# Sheet and loop substitutions in a minibinder against a Spo0A homolog

The target is the stage 0 sporulation protein A homolog from Clostridia.

Target sequence: MLNNKKILIVEDSRTIRLQIKIMLEHEGATVVEAGSEWGMLSKIEEFGIAVDLIIMDLVLHNEDGLKLIENLKMNPKYNNIPIIILTEKVALDSILEAKKLSIKCYLKKPVKKLELINRINSVLNISDIEA

Starting minibinder: MRYFVLVEIYTKDRRALARGERELERLSRRPGFRSLRVRVEPDEDPRRPDGSPTAFLFGVINLRDLRRLIREVRRFARREGLSKDVTINRIPFD

A model of the two together, with the target as the first chain:
């Protein structure tokens, strides 16, 4: 259960973004959506450090997700927010670049509910017993 | 087996969009479809730069109700002149 957790989803596909939103809401999470870099930055400014987790697609329309992550990690206000990378592409170069940013949590599309929730619990150190 | 479903209406015809939104709302109140939500949002898709809002219905339903939903959506889309403006996506949820 993800009660009291606020999760920001950064994904330009409305279908995938809403699918993930529903998966997380069924587990009790509050979900904030962004479809672009601009949308993400706007939501982060609005909510600040109240975001517990960011799920981010590396490929956003005309945008570089790894560069966005790098910018977040450089900002002291946001550098401690855990990030799960969501991607269709398991390109070795992208994984190696994410490792340089100390990001070890990846999910391959298509997203399966159980795998997503288990990965989030692991990243947030949440027991399955928590309501 | 349950499915995530997303029904979207994309049209520059604002009157047709409003009619489509009302039909989505009507469907969401019917038995079997009450778990589905209706939302209208500005289009943030770069391929739709005019800022026209999108109406959509989404959520999780079982296979029997999904089949009924698809039939009902296609029926109202034909009636309202929206057949080319509606997309339906479905993904196994469990």
């Amino acid at each position: 259960m993800l009660n009291n957790k606020k999760i920001l989803i950064v994904e330009d596909s409305r279908t995938i973004r809403l699918q993930i939103k529903i998966m997380l809401e069924h587990e009790g999470a509050t979900v904030v959506e962004a479809g672009s870099e601009w949308g993400m930055l706007s939501k982060i400014e609005e909510f600040g450090i109240a975001v517990d987790l960011i799920i981010m697609d590396l490929v956003l329309h005309n945008e570089d997700g790894l560069k966005l992550i790098e910018n977040l990690k450089m900002n002291p206000k946001y550098n401690n927010i855990p990030i799960i990378i969501l991607t269709e592409k398991v390109a070795l170069d992208s994984i190696l670049e994410a490792k340089k940013l100390s990001i070890k949590c990846y999910l391959k599309k298509p997203v399966k509910k159980l795998e997503l929730i288990n990965r989030i619990n692991s990243v947030l150190n949440i027991s399955d017993i928590e309501a | 087996m349950r499915y995530f479903v997303l029904v979207e209406i994309y049209t520059k015809d604002r009157r047709a969009l409003a009619r489509g939104e009302r039909e989505l709302e009507r469907l969401s109140r019917r038995p079997g479809f009450r778990s589905l939500r209706v939302r209208v949002e500005p289009d943030e898709d770069p391929r739709r730069p005019d800022g026209s809002p999108t109406a959509f219905l989404f959520g999780v339903i079982n296979l029997r109700d999904l089949r009924r939903l698809i039939r009902e959506v296609r029926r109202f889309a034909r009636r309202e002149g929206l057949s080319k403006d509606v997309t339906i996506n479905r993904i196994p949820f469990d």

Nothing here was measured experimentally; all structures and binding effects are computational predictions.

## F4I and F56P

Is predicted binding preserved, improved or reduced by F4I and F56P? Greatly reduced, so the starting design remains the parent sequence.

The binder's Phe4, on its first strand, lies against the target's helical Thr15, Leu18, Gln19 and Ile22, while its Phe56, on the third, meets Arg14 and Leu18. The variant cannot be placed reliably. Two rings are gone, and proline probably disrupts the sheet's hydrogen bonding.

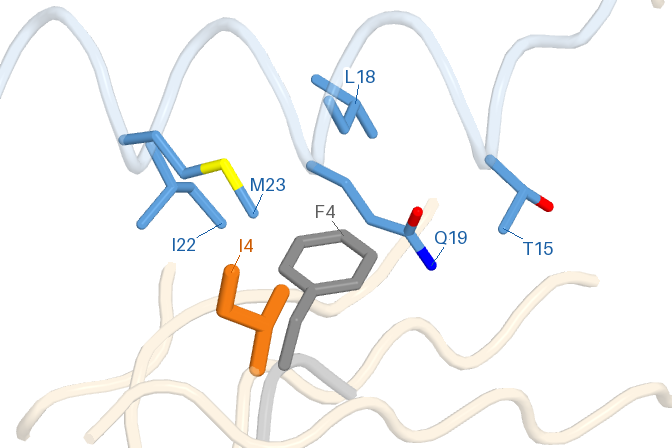
F4I beside target Thr15, Leu18, Gln19 and Ile22, with the old side chain gray, the new one orange and target residues blue. Each close-up shows one of several predicted models, with close polar atoms joined by dashes; the description keeps to bonds found in a majority of the models.

## R37D and V60Y

Is the R37D/V60Y variant predicted to be a poorer binder than the parent sequence? Yes, far poorer, and it is dropped.

On the binder's second strand, Arg37 forms a salt bridge with target Glu25, which aspartate would tend to repel. Binder Val60 only grazes target Ile22 and His26, and tyrosine may be too bulky there. No dependable pose emerges to test either idea.

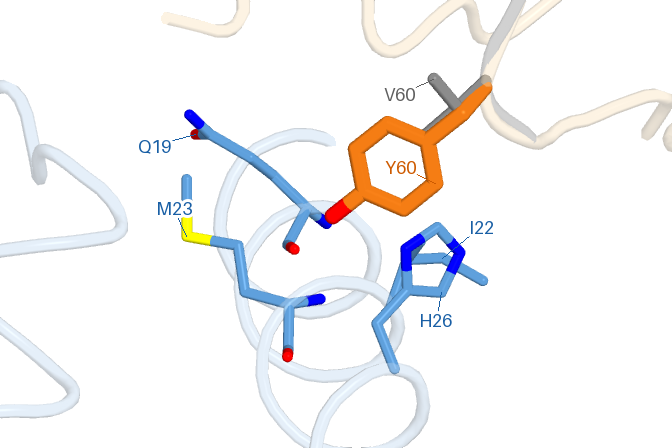
V60Y, laid onto the parent's pose, near target Ile22 and His26.

## P42W and F56Q

True or false: the P42W/F56Q variant is predicted to bind less tightly than the parent sequence. False; it binds more tightly in the model and becomes the new parent.

The binder's loop residue Pro42 brushed target Arg14, whereas Trp42 makes no lasting contact. Binder Gln56 touches target Arg14 and Leu18 only lightly. Meanwhile, the binder's Glu8 and Glu41 now rest against that arginine. Removing the Phe56 ring may let these acids approach, though neither substitution is tested alone.

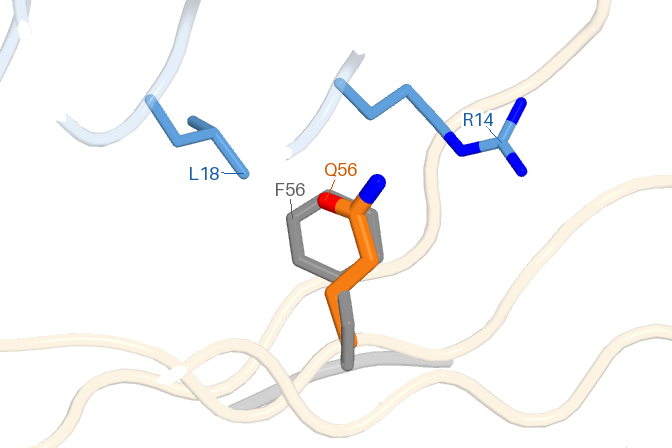
F56Q with target Arg14 and Leu18.

## E44T and D45V

Up, down or flat: where do E44T and D45V send predicted binding? Down, so the parent sequence stays.

In the binder's loop, Glu44 hydrogen-bonds to the backbone of target Gly35 and sits against Ala34 and Trp38. Thr44 keeps none of this. Binder Val45 meets target Gly35 instead of Trp38, and binder Pro46 shifts from Trp38 to His61. The loop seems to have lost an anchor.

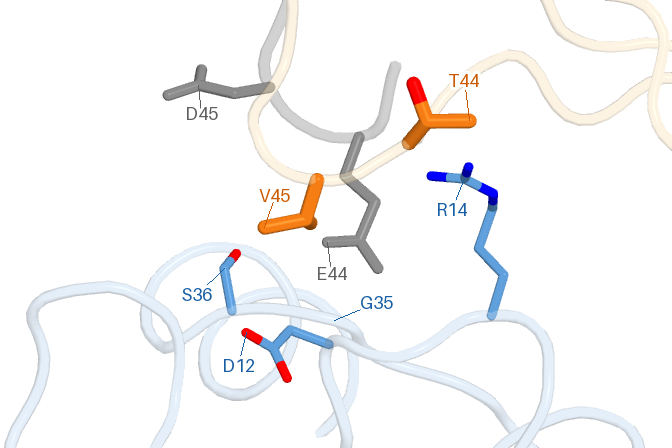
E44T and D45V near target Gly35 and Ser36, with the old binder laid onto the new pose.

## Q56L and F58D

What consequence do Q56L and F58D have for predicted binding? It becomes much weaker, and the variant is discarded.

Binder Leu56 gains contact with target Arg14. But the binder's Phe58, also on the third strand, covered target Leu18 and Ile22, which Asp58 hardly reaches. The salt bridge from binder Arg37 to target Glu25 also disappears. Putting a charge against a hydrophobic patch is the likelier problem.

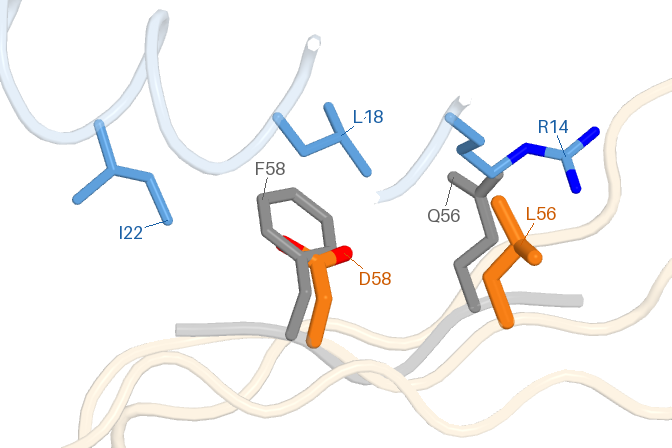
F58D and Q56L facing target Arg14, Leu18 and Ile22.

## E41R and F93M

Does the E41R/F93M variant enhance predicted binding? No, it sharply reduces it, and neither substitution is kept.

Glu41, on the binder's second strand, lies against target Arg14 and forms a salt bridge with Arg17. Arg41 pairs with target Glu33 instead, but also approaches the positive Lys43. Near the binder's C-terminus, Met93 exchanges the ring's contacts with target Ile22, Met23 and Lys113 for Gln19. Either loss could outweigh the new salt bridge.

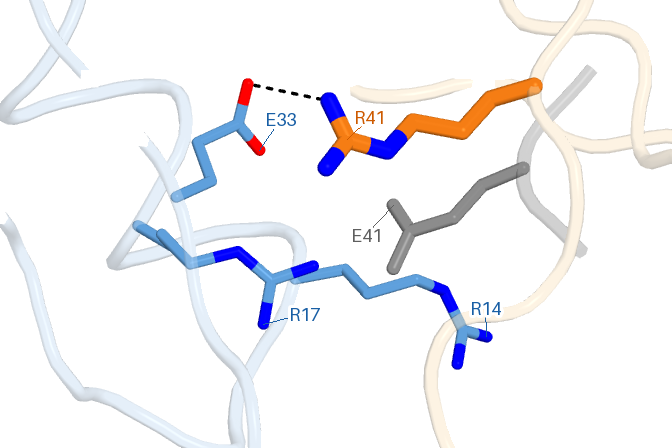
E41R among target Arg14, Arg17 and Glu33.

## D45Q and R47E

Is predicted binding preserved, improved or reduced following D45Q and R47E? Roughly preserved, and the parent sequence is retained.

Binder Gln45 touches target Trp38 more lightly than Asp45 did, and Glu47 gives up the faint contact that Arg47 made with the same ring. These two loop side chains apparently contribute little in this parent.

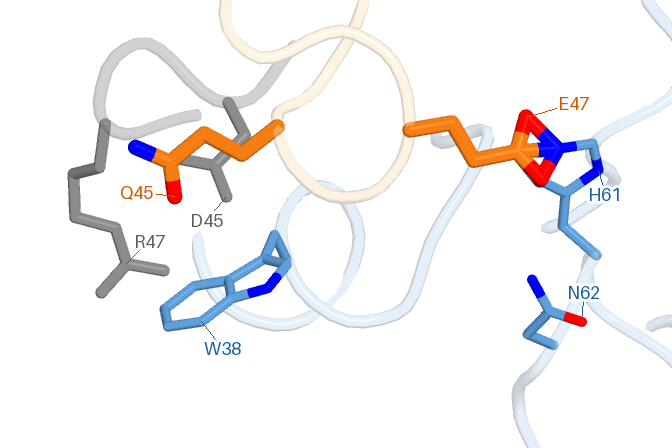
D45Q and R47E near target Trp38, His61 and Asn62.

## F4H and Q56E

Is the F4H/Q56E variant expected to be a poorer binder than the parent sequence? Yes, by a wide margin, so it is set aside.

No reliable complex is found. Histidine keeps a ring at binder position 4, but a smaller, more polar one that may suit target Leu18 and Ile22 poorly. Binder Glu56 would also bring a charge near Leu18.

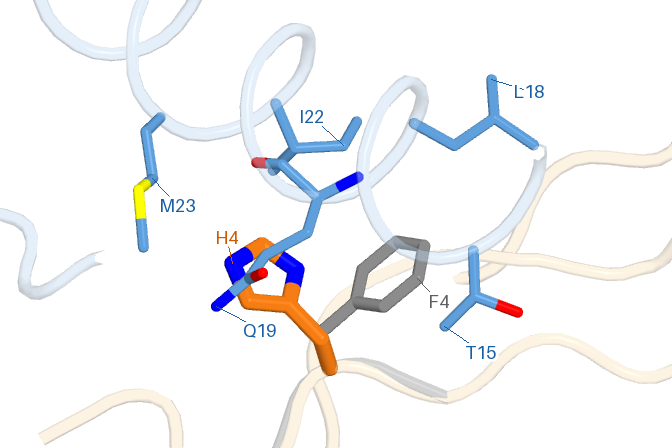
F4H, laid onto the parent's pose, beside target Leu18, Gln19 and Ile22.

## L6M and F58L

True or false: the L6M/F58L variant is predicted to bind less tightly than the parent sequence. True, far less tightly, and the parent stands.

On the binder's first strand, Met6 keeps the contacts of Leu6 with target Arg14 and Thr15 but loses Leu18. Binder Leu58 still meets target Leu18 but no longer Ile22. Both replacements are hydrophobic, which suggests that shape and reach matter too.

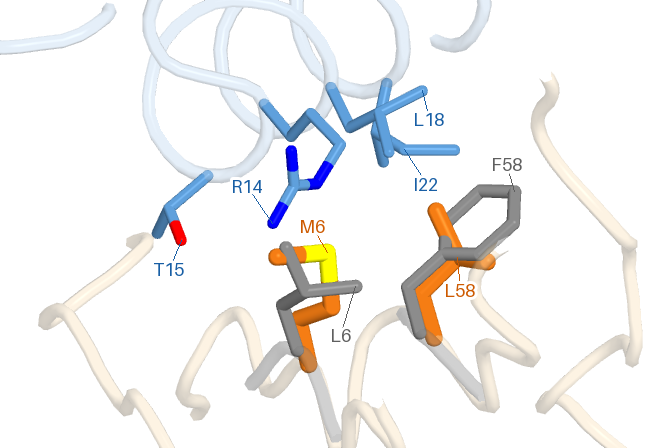
L6M and F58L opposite target Arg14, Thr15, Leu18 and Ile22.

## Q56L and S83E

Up, down or flat: how do Q56L and S83E affect predicted binding? Essentially flat, so the parent sequence is unchanged.

Binder Leu56 again rests against target Arg14. That arginine gains a salt bridge with binder Glu41 while losing close packing with binder Glu8. The binder's loop position 83 makes no persistent contact as either residue. Since Q56L is tolerated here, F58D probably caused the earlier decline.

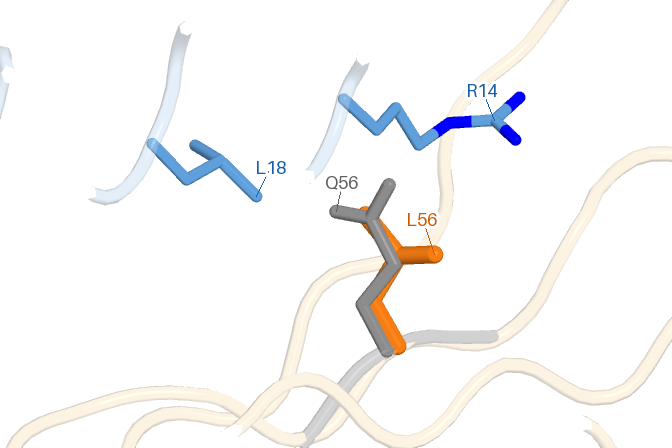
Q56L with target Arg14 and Leu18.

## E44D and N89T

What do E44D and N89T do to predicted binding? It becomes stronger, and this variant takes over as the parent sequence.

Binder Glu44 hydrogen-bonded to the backbone of target Gly35. The shorter Asp44 bonds to the backbones of both Gly35 and Ser36, and to the Ser36 side chain, while nestling against Gly39. On the binder's fourth strand, Thr89 meets target Thr15 just as Asn89 did. The richer hydrogen bonding is a plausible explanation, although the two substitutions arrive together.

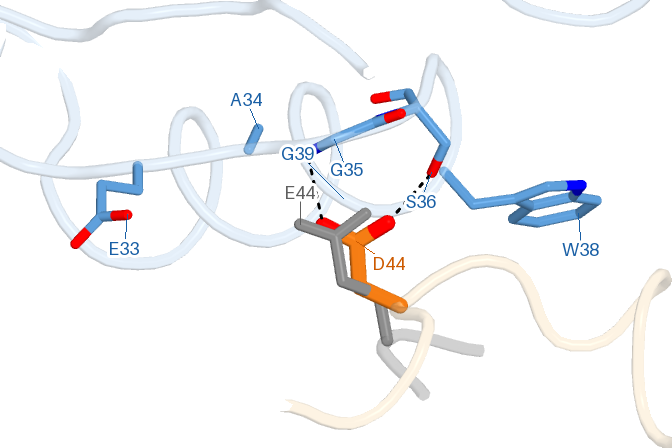
E44D beside target Gly35, Ser36, Trp38 and Gly39.

## E41D and T89N

Does the E41D/T89N variant enhance predicted binding? No, it reduces it substantially, and is not carried forward.

Binder Asp41 keeps the charge of Glu41 but only skims target Arg14 and Arg17, losing the Arg17 salt bridge. Binder Asn89 still meets target Thr15. Asparagine served there in earlier parents, so the shortened acid is the stronger suspect.

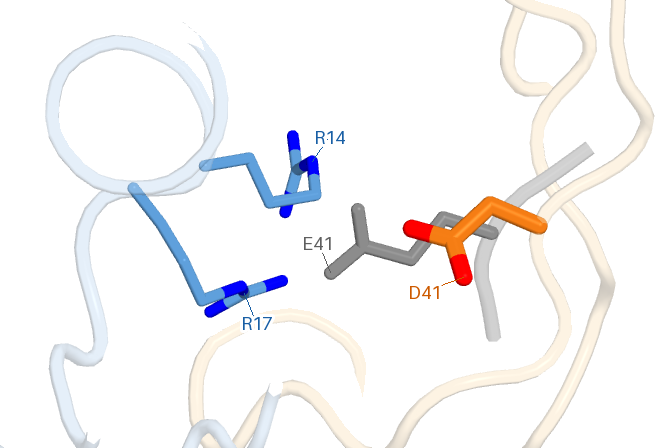
E41D with target Arg14 and Arg17.

## G59A and F93D

Is predicted binding preserved, improved or reduced after G59A and F93D? Heavily reduced, leaving the parent sequence in place.

The variant yields no trustworthy pose. Binder Phe93 lay against target Ile22, Met23, His26 and Lys113, and aspartate is a poor match for their nonpolar surfaces. Binder Gly59 scarcely contacts target Ile22, but an added methyl group could disturb the third strand.

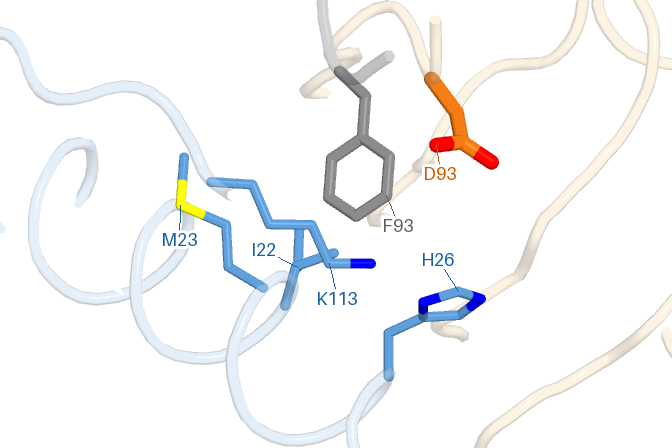
F93D near target Ile22, Met23, His26 and Lys113.

## D44Q and P46S

Is the D44Q/P46S variant predicted to be a poorer binder than the parent sequence? Yes, much poorer, and it goes no further.

The longer, neutral Gln44 loses the binder's hydrogen bonds to target Gly35 and Ser36. Binder Pro46 rested on target Trp38, whereas Ser46 merely brushes His61. Removing proline may also loosen the loop.

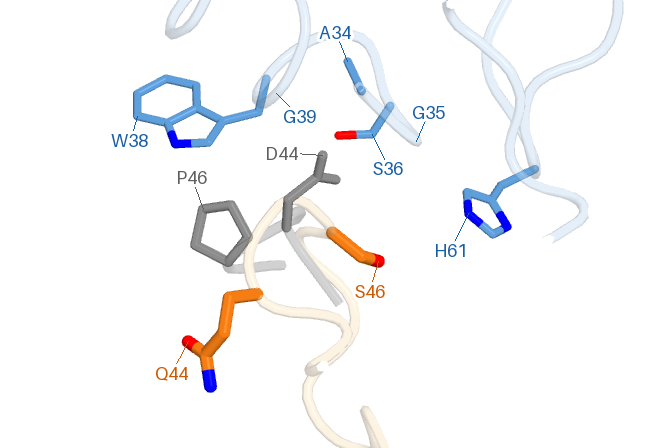
D44Q and P46S near target Gly35, Ser36, Trp38 and His61.

## E41I and R48Y

True or false: the E41I/R48Y variant is expected to bind less tightly than the parent sequence. True, far less tightly, so both substitutions are dropped.

Binder Ile41 cannot form the salt bridge with target Arg17 and only grazes Arg14. In the binder's loop, Tyr48 loses the contact Arg48 made with target His61, and Asp44 lets go of target Ser36. The damage appears to extend along the loop.

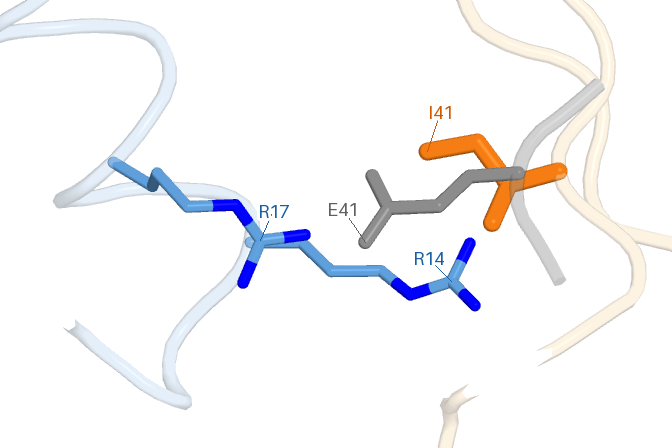
E41I with target Arg14 and Arg17.

## F4L and D44L

Up, down or flat: where does predicted binding go with F4L and D44L? Far down, and the parent sequence is kept.

Binder Leu4 retains target Gln19 and Ile22 but loses Leu18. The side chain of binder Leu44 cannot hydrogen-bond to target Gly35 or Ser36, and only skims Trp38. Both sheet and loop lose contacts, so either could be responsible.

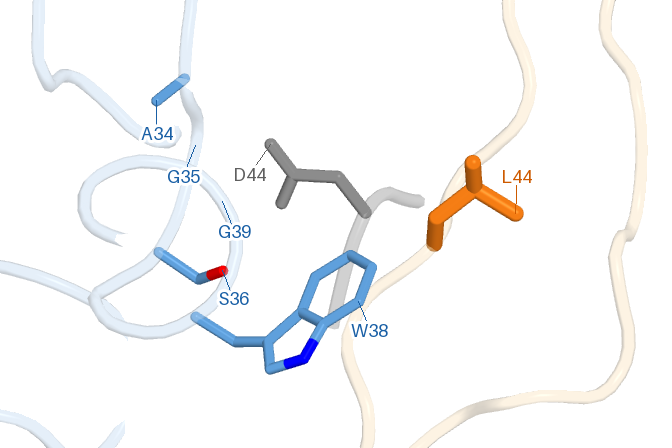
D44L beside target Gly35, Ser36 and Trp38.

## The resulting design

The best design carries P42W, E44D, F56Q and N89T. It is predicted to bind far better than the starting minibinder, with a confidently modelled interface.

Final sequence: MRYFVLVEIYTKDRRALARGERELERLSRRPGFRSLRVRVEWDDDPRRPDGSPTAQLFGVINLRDLRRLIREVRRFARREGLSKDVTITRIPFD

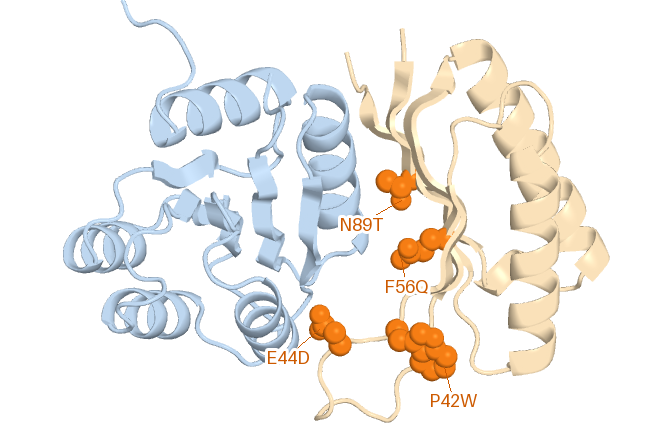
The final complex, with the target pale blue, the binder pale orange and side chains that differ from the start as orange spheres.

## What this target wants

Because substitutions came in pairs, single-position preferences are inferences.

The predictions favor a hydrophobic binder face over the target helix bearing Leu18, Ile22 and Met23, with phenylalanine at binder positions 4, 58 and 93 and leucine at 6. Every variant altering these fares much worse, even with hydrophobic replacements. Binder position 56 needs no ring, and glutamine and leucine appear comparable.

Around that face, the predictions favor salt bridges from binder Glu8 to target Arg14, Glu41 to Arg17, Arg37 to Glu25 and Arg39 to Glu33. Position 41 seems to need both the charge and the length of glutamate. In the binder's loop, the shorter aspartate is favored at 44, hydrogen-bonding to target Gly35 and Ser36, with Pro46 against target Trp38. Binder positions 45 and 47 looked more forgiving when tried.

The models argue against charges facing the hydrophobic patch, proline within the sheet, reversed charges at binder positions 37 and 41, and any side chain at 44 that gives up its hydrogen bonds.